The target is an RNA-binding protein from the archaeal class Thermoprotei, or possibly one domain of it. The site is a mostly helical surface with adjoining loops, and the minibinder lays two helices against it.

Target sequence: MDKKIHDQGTSTRELIKRKRAQSRCDVNIGKKGVTEQVLNEIKRRLELEKVVKVRILKSALQVTGMDRRSLAEYVARQLNARLVEVRGRTFILAKYEGERDENIKYENKSKVVRFSEEGG

Starting binder: QLSTEELLEQIREEYRALSKVISGFLRLGGEDREDALEFLILAIKNFIKKVRALIDQLEKNQQ

Nothing here is measured: every structure and every effect on binding is a computed prediction. Each mutant is built on the template, meaning the best design so far, and all swaps are in the binder.

## Mutant 1: F25V

F25, in the first helix, only grazes the target's T64. With valine there, the binder is predicted to underperform the template, and it has no reliable placement on the target. So faint a contact does not explain the loss.

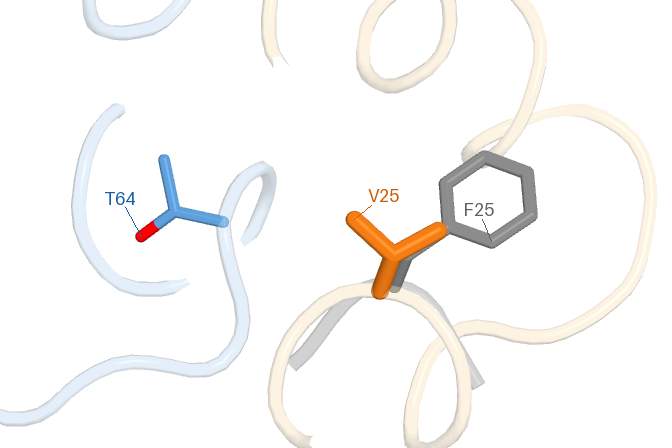
F25V beside target T64, with the old side chain in gray, the new one in orange and the target in blue. Only one of the repeated predictions is pictured each time, with dashes for its possible hydrogen bonds; a bond that most other predictions lack is treated as absent in the text.

## Mutant 2: F39D

F39, in the second helix, nestles among the target's V34, T64, M66 and Y74. Aspartate is modelled as an affinity-reducing swap, and the binder's position becomes uncertain. This largely nonpolar patch probably suits an aromatic ring better than a small, charged group that prefers water.

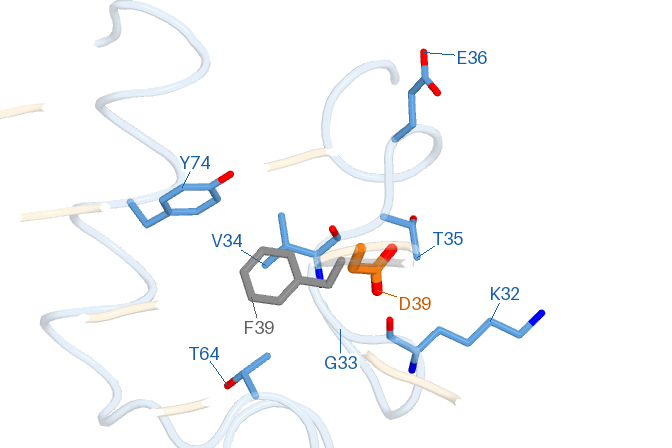
F39D laid onto the template's pose, among target V34, T35, E36, T64 and Y74.

## Mutant 3: K20L

K20, in the first helix, forms a salt bridge with the target's E73. The predicted consequence of leucine is a gain in binding, and this mutant becomes the template.

L20 rests against target S70. Elsewhere, binder A17 meets target R77 and binder K50 gains hydrogen bonds to target Q78, while binder Q10 loses its bond to R77. An exposed salt bridge is often worth little, so a helix-friendly, nonpolar side chain may simply seat the binder better.

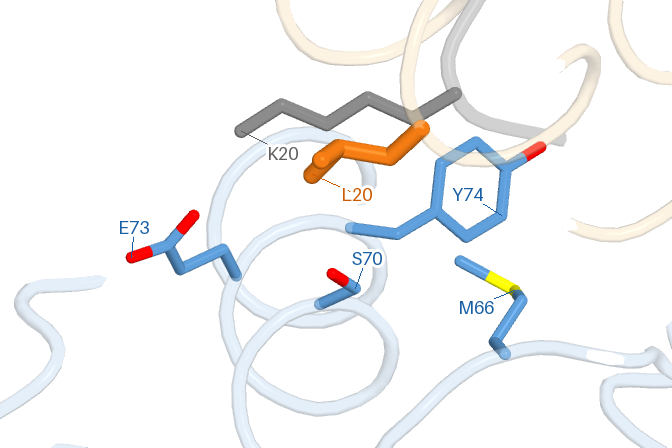
K20L with target M66, S70, E73 and Y74.

## Mutant 4: E13H

E13, in the first helix, lies against the target's R77. With histidine, computed affinity falls sharply, and no dependable complex emerges. Losing a negative charge beside the arginine is a plausible cause.

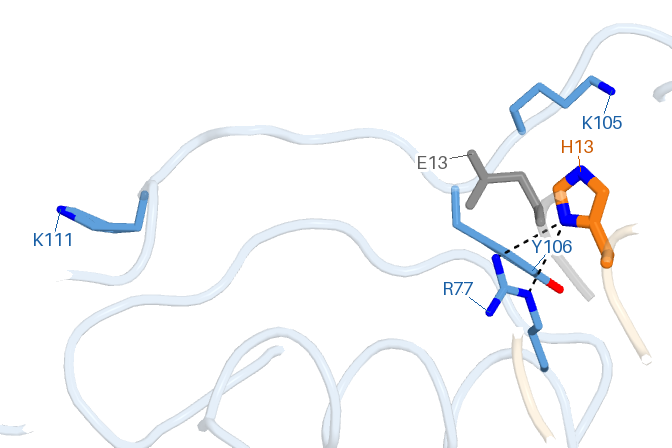
E13H with target R77, K105, Y106 and K111.

## Mutant 5: L20Q, A43S and N46D

L20 touches target S70. On the second helix, A43 sits against target Y74, and N46 brushes target Y74 and Q78. The triple mutant is predicted to underperform the template badly, with no convincing docked arrangement. All three swaps add polarity, which may be costly around the tyrosine ring, but none can be blamed alone.

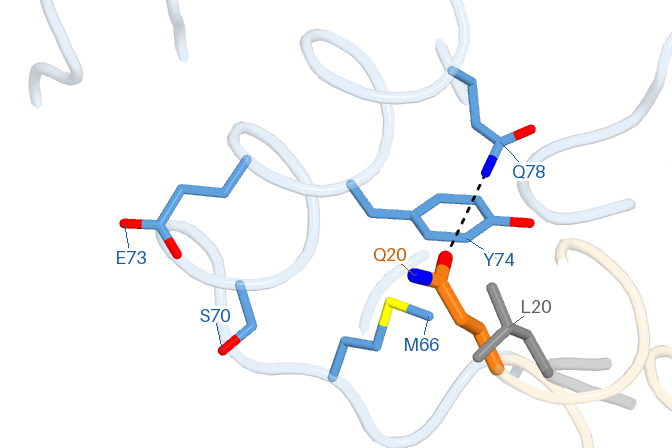
L20Q with target M66, S70, E73, Y74 and Q78.

## Mutant 6: E13I

The glutamate lying against target R77 now becomes a branched, nonpolar isoleucine. This is modelled as a strongly affinity-reducing change, and the binding mode is unresolved. Histidine and isoleucine are quite different, so their shared result suggests that the missing carboxylate is what matters.

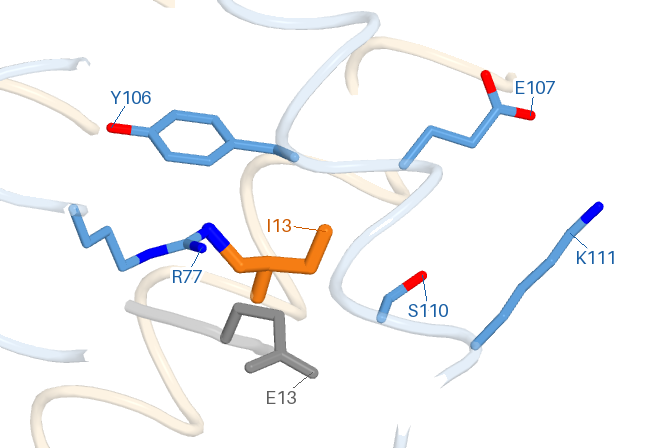
E13I with target R77, Y106, E107, S110 and K111.

## Mutant 7: Q10E

In the template, Q10 of the first helix makes only glancing contact with target K105. Glutamate brings a predicted gain in complex formation, and it joins K20L in the template.

E10 forms salt bridges with target R77 and K105, and both leans on and hydrogen-bonds to target Y106. Glutamine and glutamate are nearly the same shape, so the likely benefit is a negative charge placed between positive neighbors.

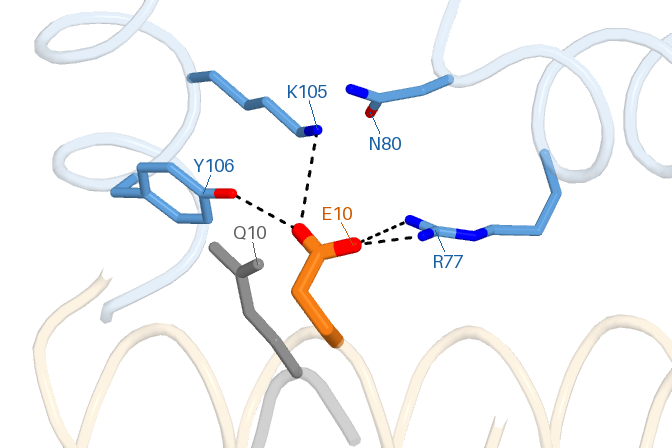
Q10E with target R77, N80, K105 and Y106.

## Mutant 8: F25V

This swap returns on the updated template, where F25 still just skims target T64. Predicted affinity falls steeply. Valine skims T64 too, and binder L42 picks up target T35, so the contacts offer no explanation. The larger ring may support the binder's own fold.

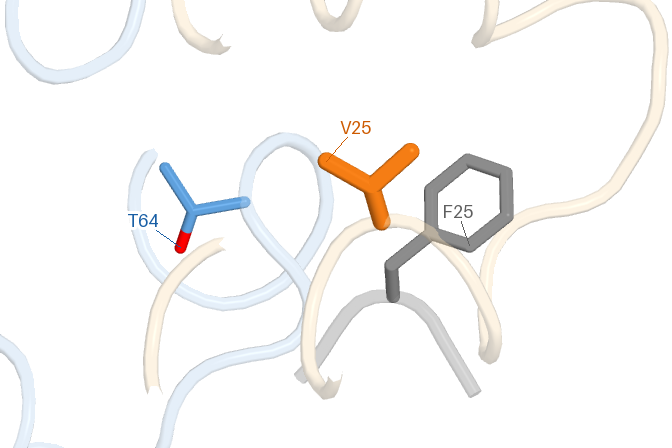
F25V next to target T64.

## Mutant 9: L2M, L20E and L26E

L2, in the binder's opening loop, rests on target Y106, and L20 on target S70. L26, in the first helix, has no consistent partner. In the prediction, this mutant underperforms the template.

M2 hardly reaches Y106, and E20 only brushes target M66 and S70, although binder L42 gains target T35. Looser packing at position 2 or 20 could be responsible, but the effects cannot be separated.

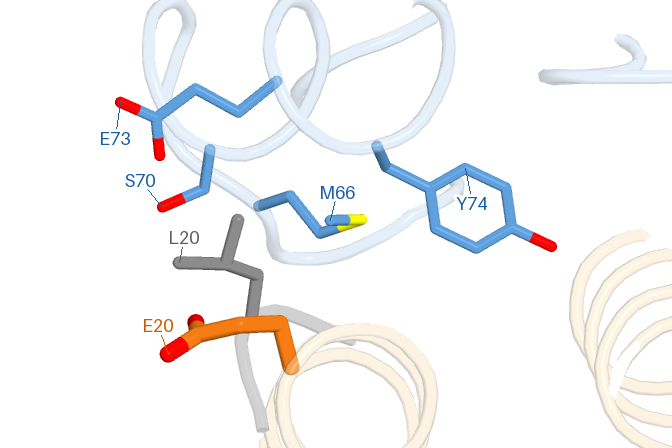
L20E with target M66, S70, E73 and Y74.

## Mutant 10: E10D

E10 engages the target's R77, K105 and Y106, and aspartate offers the same charge on a shorter side chain. The swap greatly reduces modelled affinity.

D10 keeps only a faint touch on Y106, and the binder shifts. Its A17, L20 and V21 lose target R77, S70 and Y74 respectively, while new contacts form with target Q78, M66 and K31. Position 10 apparently needs reach as well as charge.

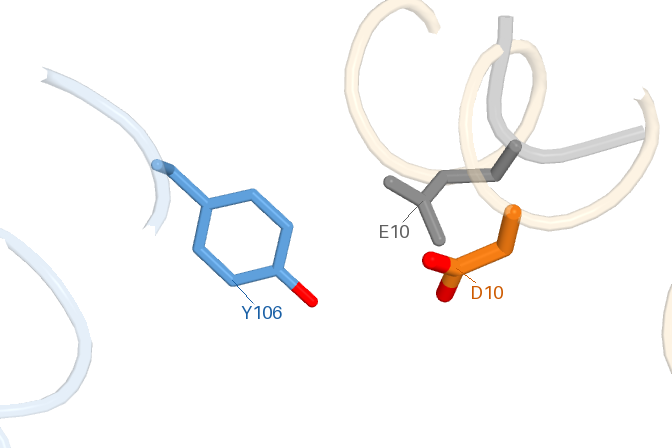
E10D near target Y106, with the old binder laid onto the new pose.

## Mutant 11: E14F

E14, in the first helix, lies along target R77 and forms a salt bridge with it. The computed consequence of phenylalanine is a large loss in binding. The ring contacts target R77 and Q78, but the salt bridge is gone and binder A17 parts from R77. Extra bulk seems a poor substitute for charge pairing here.

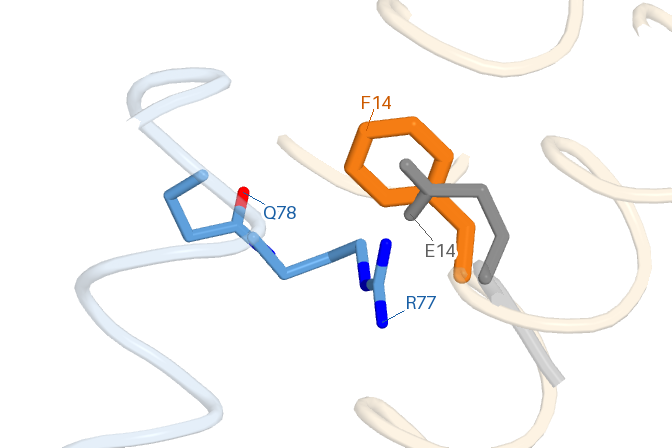
E14F with target R77 and Q78.

## Mutant 12: G24Y

G24, in the first helix, lightly touches the target's T64, G65 and M66. With tyrosine, expected affinity drops far below the template's.

Y24 presses against T64 and G65 and hydrogen-bonds to the backbone of target Q62. However, the binder moves: its E10 loses the salt bridge to target R77, A17 leaves that arginine, and L20 leaves target S70. The big ring probably wedges the helix out of place, so its new contacts cost more valuable ones.

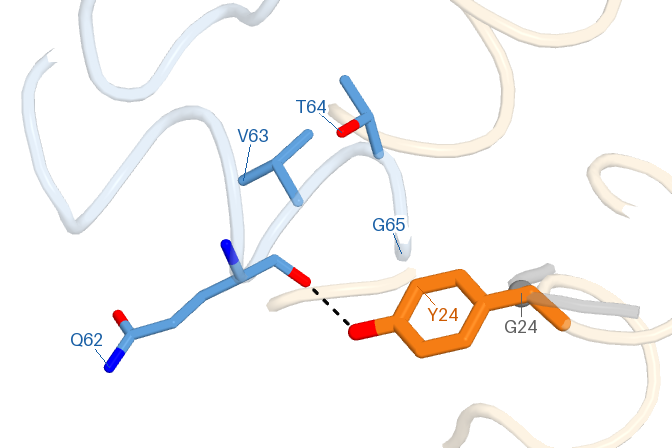
G24Y with target Q62, V63, T64 and G65, the old binder laid onto the new pose.

## Mutant 13: E6K, A36E and L42M

E6, in the first helix, sits against target Y106. In the second, A36 grazes target V63, and L42 target V34 and E36. The mutant is predicted to perform far worse than the template and cannot be placed with confidence. A lysine near the target's basic residues could hurt, as could a carboxylate crowded against V63, but neither is tested alone.

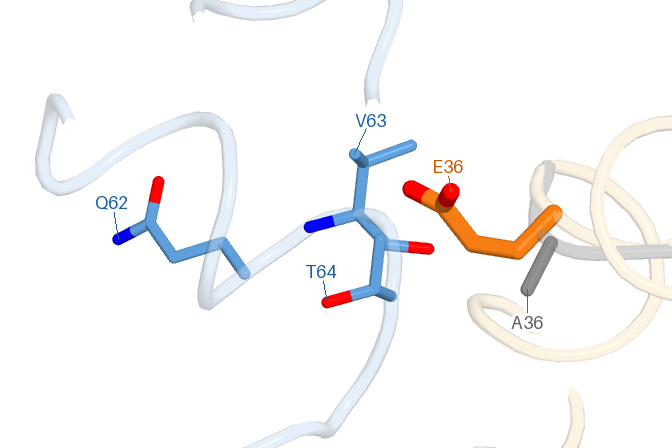
A36E laid onto the template's pose, beside target Q62, V63 and T64.

## Mutant 14: L2N, E14F and K50R

L2 contacts target Y106, E14 pairs with target R77, and K50, in the second helix, holds a positive charge near that same arginine. Together the swaps are modelled as strongly affinity-reducing, leaving the complex ill-defined. E14F is damaging alone and may be enough to account for this.

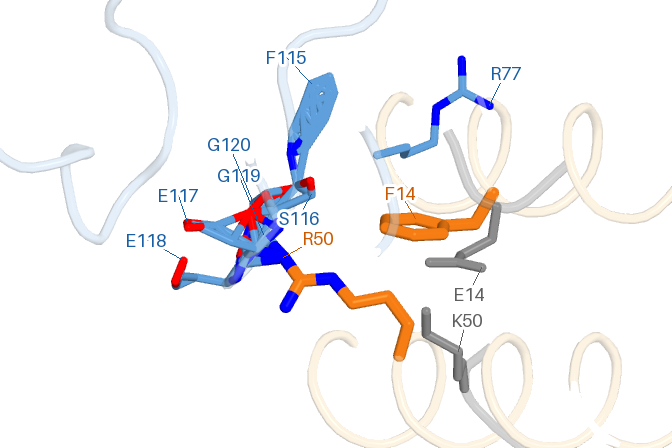
K50R and E14F with target R77 and the stretch from F115 to G120.

## Mutant 15: R12E

R12, in the first helix, leans on F115 near the end of the target chain. Reversing its charge means a large predicted loss in complex formation.

E12 finds no lasting partner, and the binder shifts. It gains contacts with target Q78, M66 and V63, but loses the E10 salt bridge and A17 contact to target R77, and L20 leaves target S70. Arginine may help anchor the pose, and the target's nearby E117 and E118 may repel a glutamate.

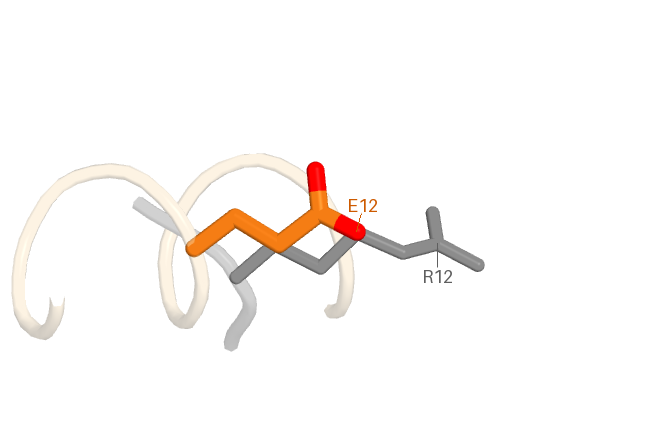
R12E with the old binder laid onto the new pose and no target residue close enough to draw.

## Mutant 16: E6I

E6, which lies against target Y106, now changes on its own. With isoleucine, predicted affinity falls a long way. I6 still contacts Y106, so the contacts do not explain the drop. Loss of negative charge is one possibility, consistent with the mutant containing E6K.

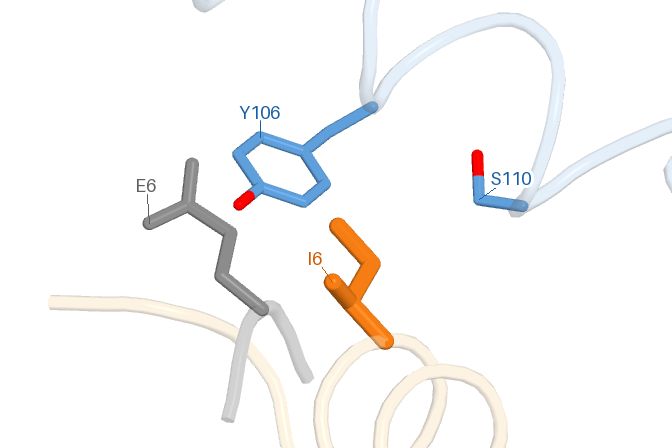
E6I with target Y106 and S110.

## Mutant 17: D35E, A36S and N46L

All three positions are in the second helix. D35 has no steady partner, A36 grazes target V63, and N46 just reaches target Q78. This mutant is predicted to outperform the template, and all three swaps are carried forward.

E35 now lies against V63, S36 hydrogen-bonds to its backbone, and L46 settles against Q78. Binder L42 also gains target T35. Modest changes in length and chemistry seem to firm up loose contacts, though no single swap can take the credit.

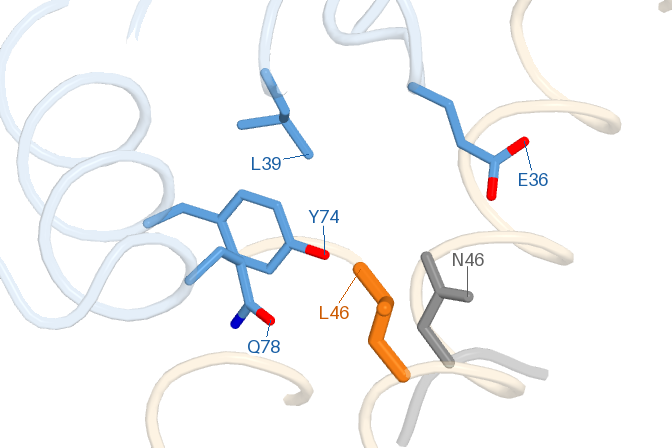
N46L with target E36, L39, Y74 and Q78.

## Mutant 18: A17I

A17, in the first helix, tucks against the target's Y74 and R77. Isoleucine is modelled as roughly affinity-neutral, so the template keeps alanine.

I17 retains both partners and adds target E73. Binder E10, V21 and E35 also gain contacts with target R77, M66 and K32 respectively. There appears to be room here, but filling it brings no clear benefit.

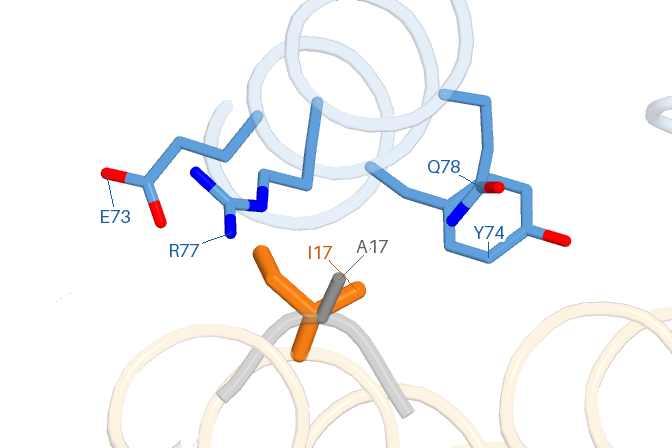
A17I with target E73, Y74, R77 and Q78.

## What the predictions favor

The best design is mutant 17, which carries Q10E, K20L, D35E, A36S and N46L. Its interface is confidently modelled, and it is predicted to bind far better than the starting binder.

Final binder: QLSTEELLEEIREEYRALSLVISGFLRLGGEDREESLEFLILAIKLFIKKVRALIDQLEKNQQ

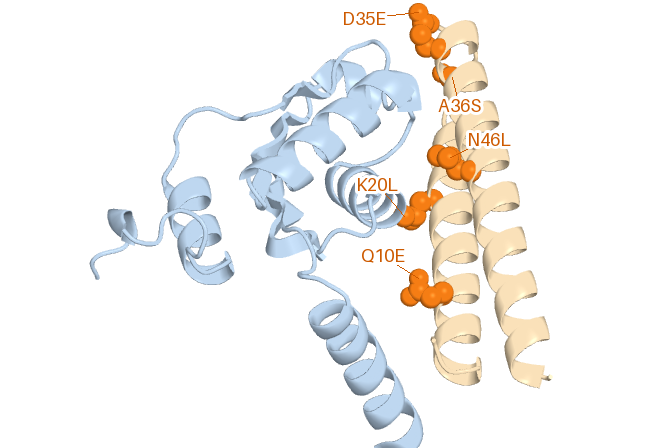
The final complex, with the target in pale blue, the binder in pale orange and side chains that differ from the start as orange spheres.

The predictions favor an acidic face on the first helix, with glutamates at binder positions 6, 10, 13 and 14 meeting target R77 and Y106. Further along, they favor nonpolar side chains: leucine at 20 against target S70, and phenylalanine at 39 among target V34, T64, M66 and Y74. Position 17 accepts alanine or isoleucine. On the second helix, E35, S36 and L46 are favored as a group, reaching target V63 and Q78.

They argue against removing those first-helix negative charges, shortening E10, putting aspartate at 39 or forcing a large ring into position 24. Acid is not welcome everywhere, since position 12 does much better with arginine. F25 is also best kept, even though it scarcely meets the target.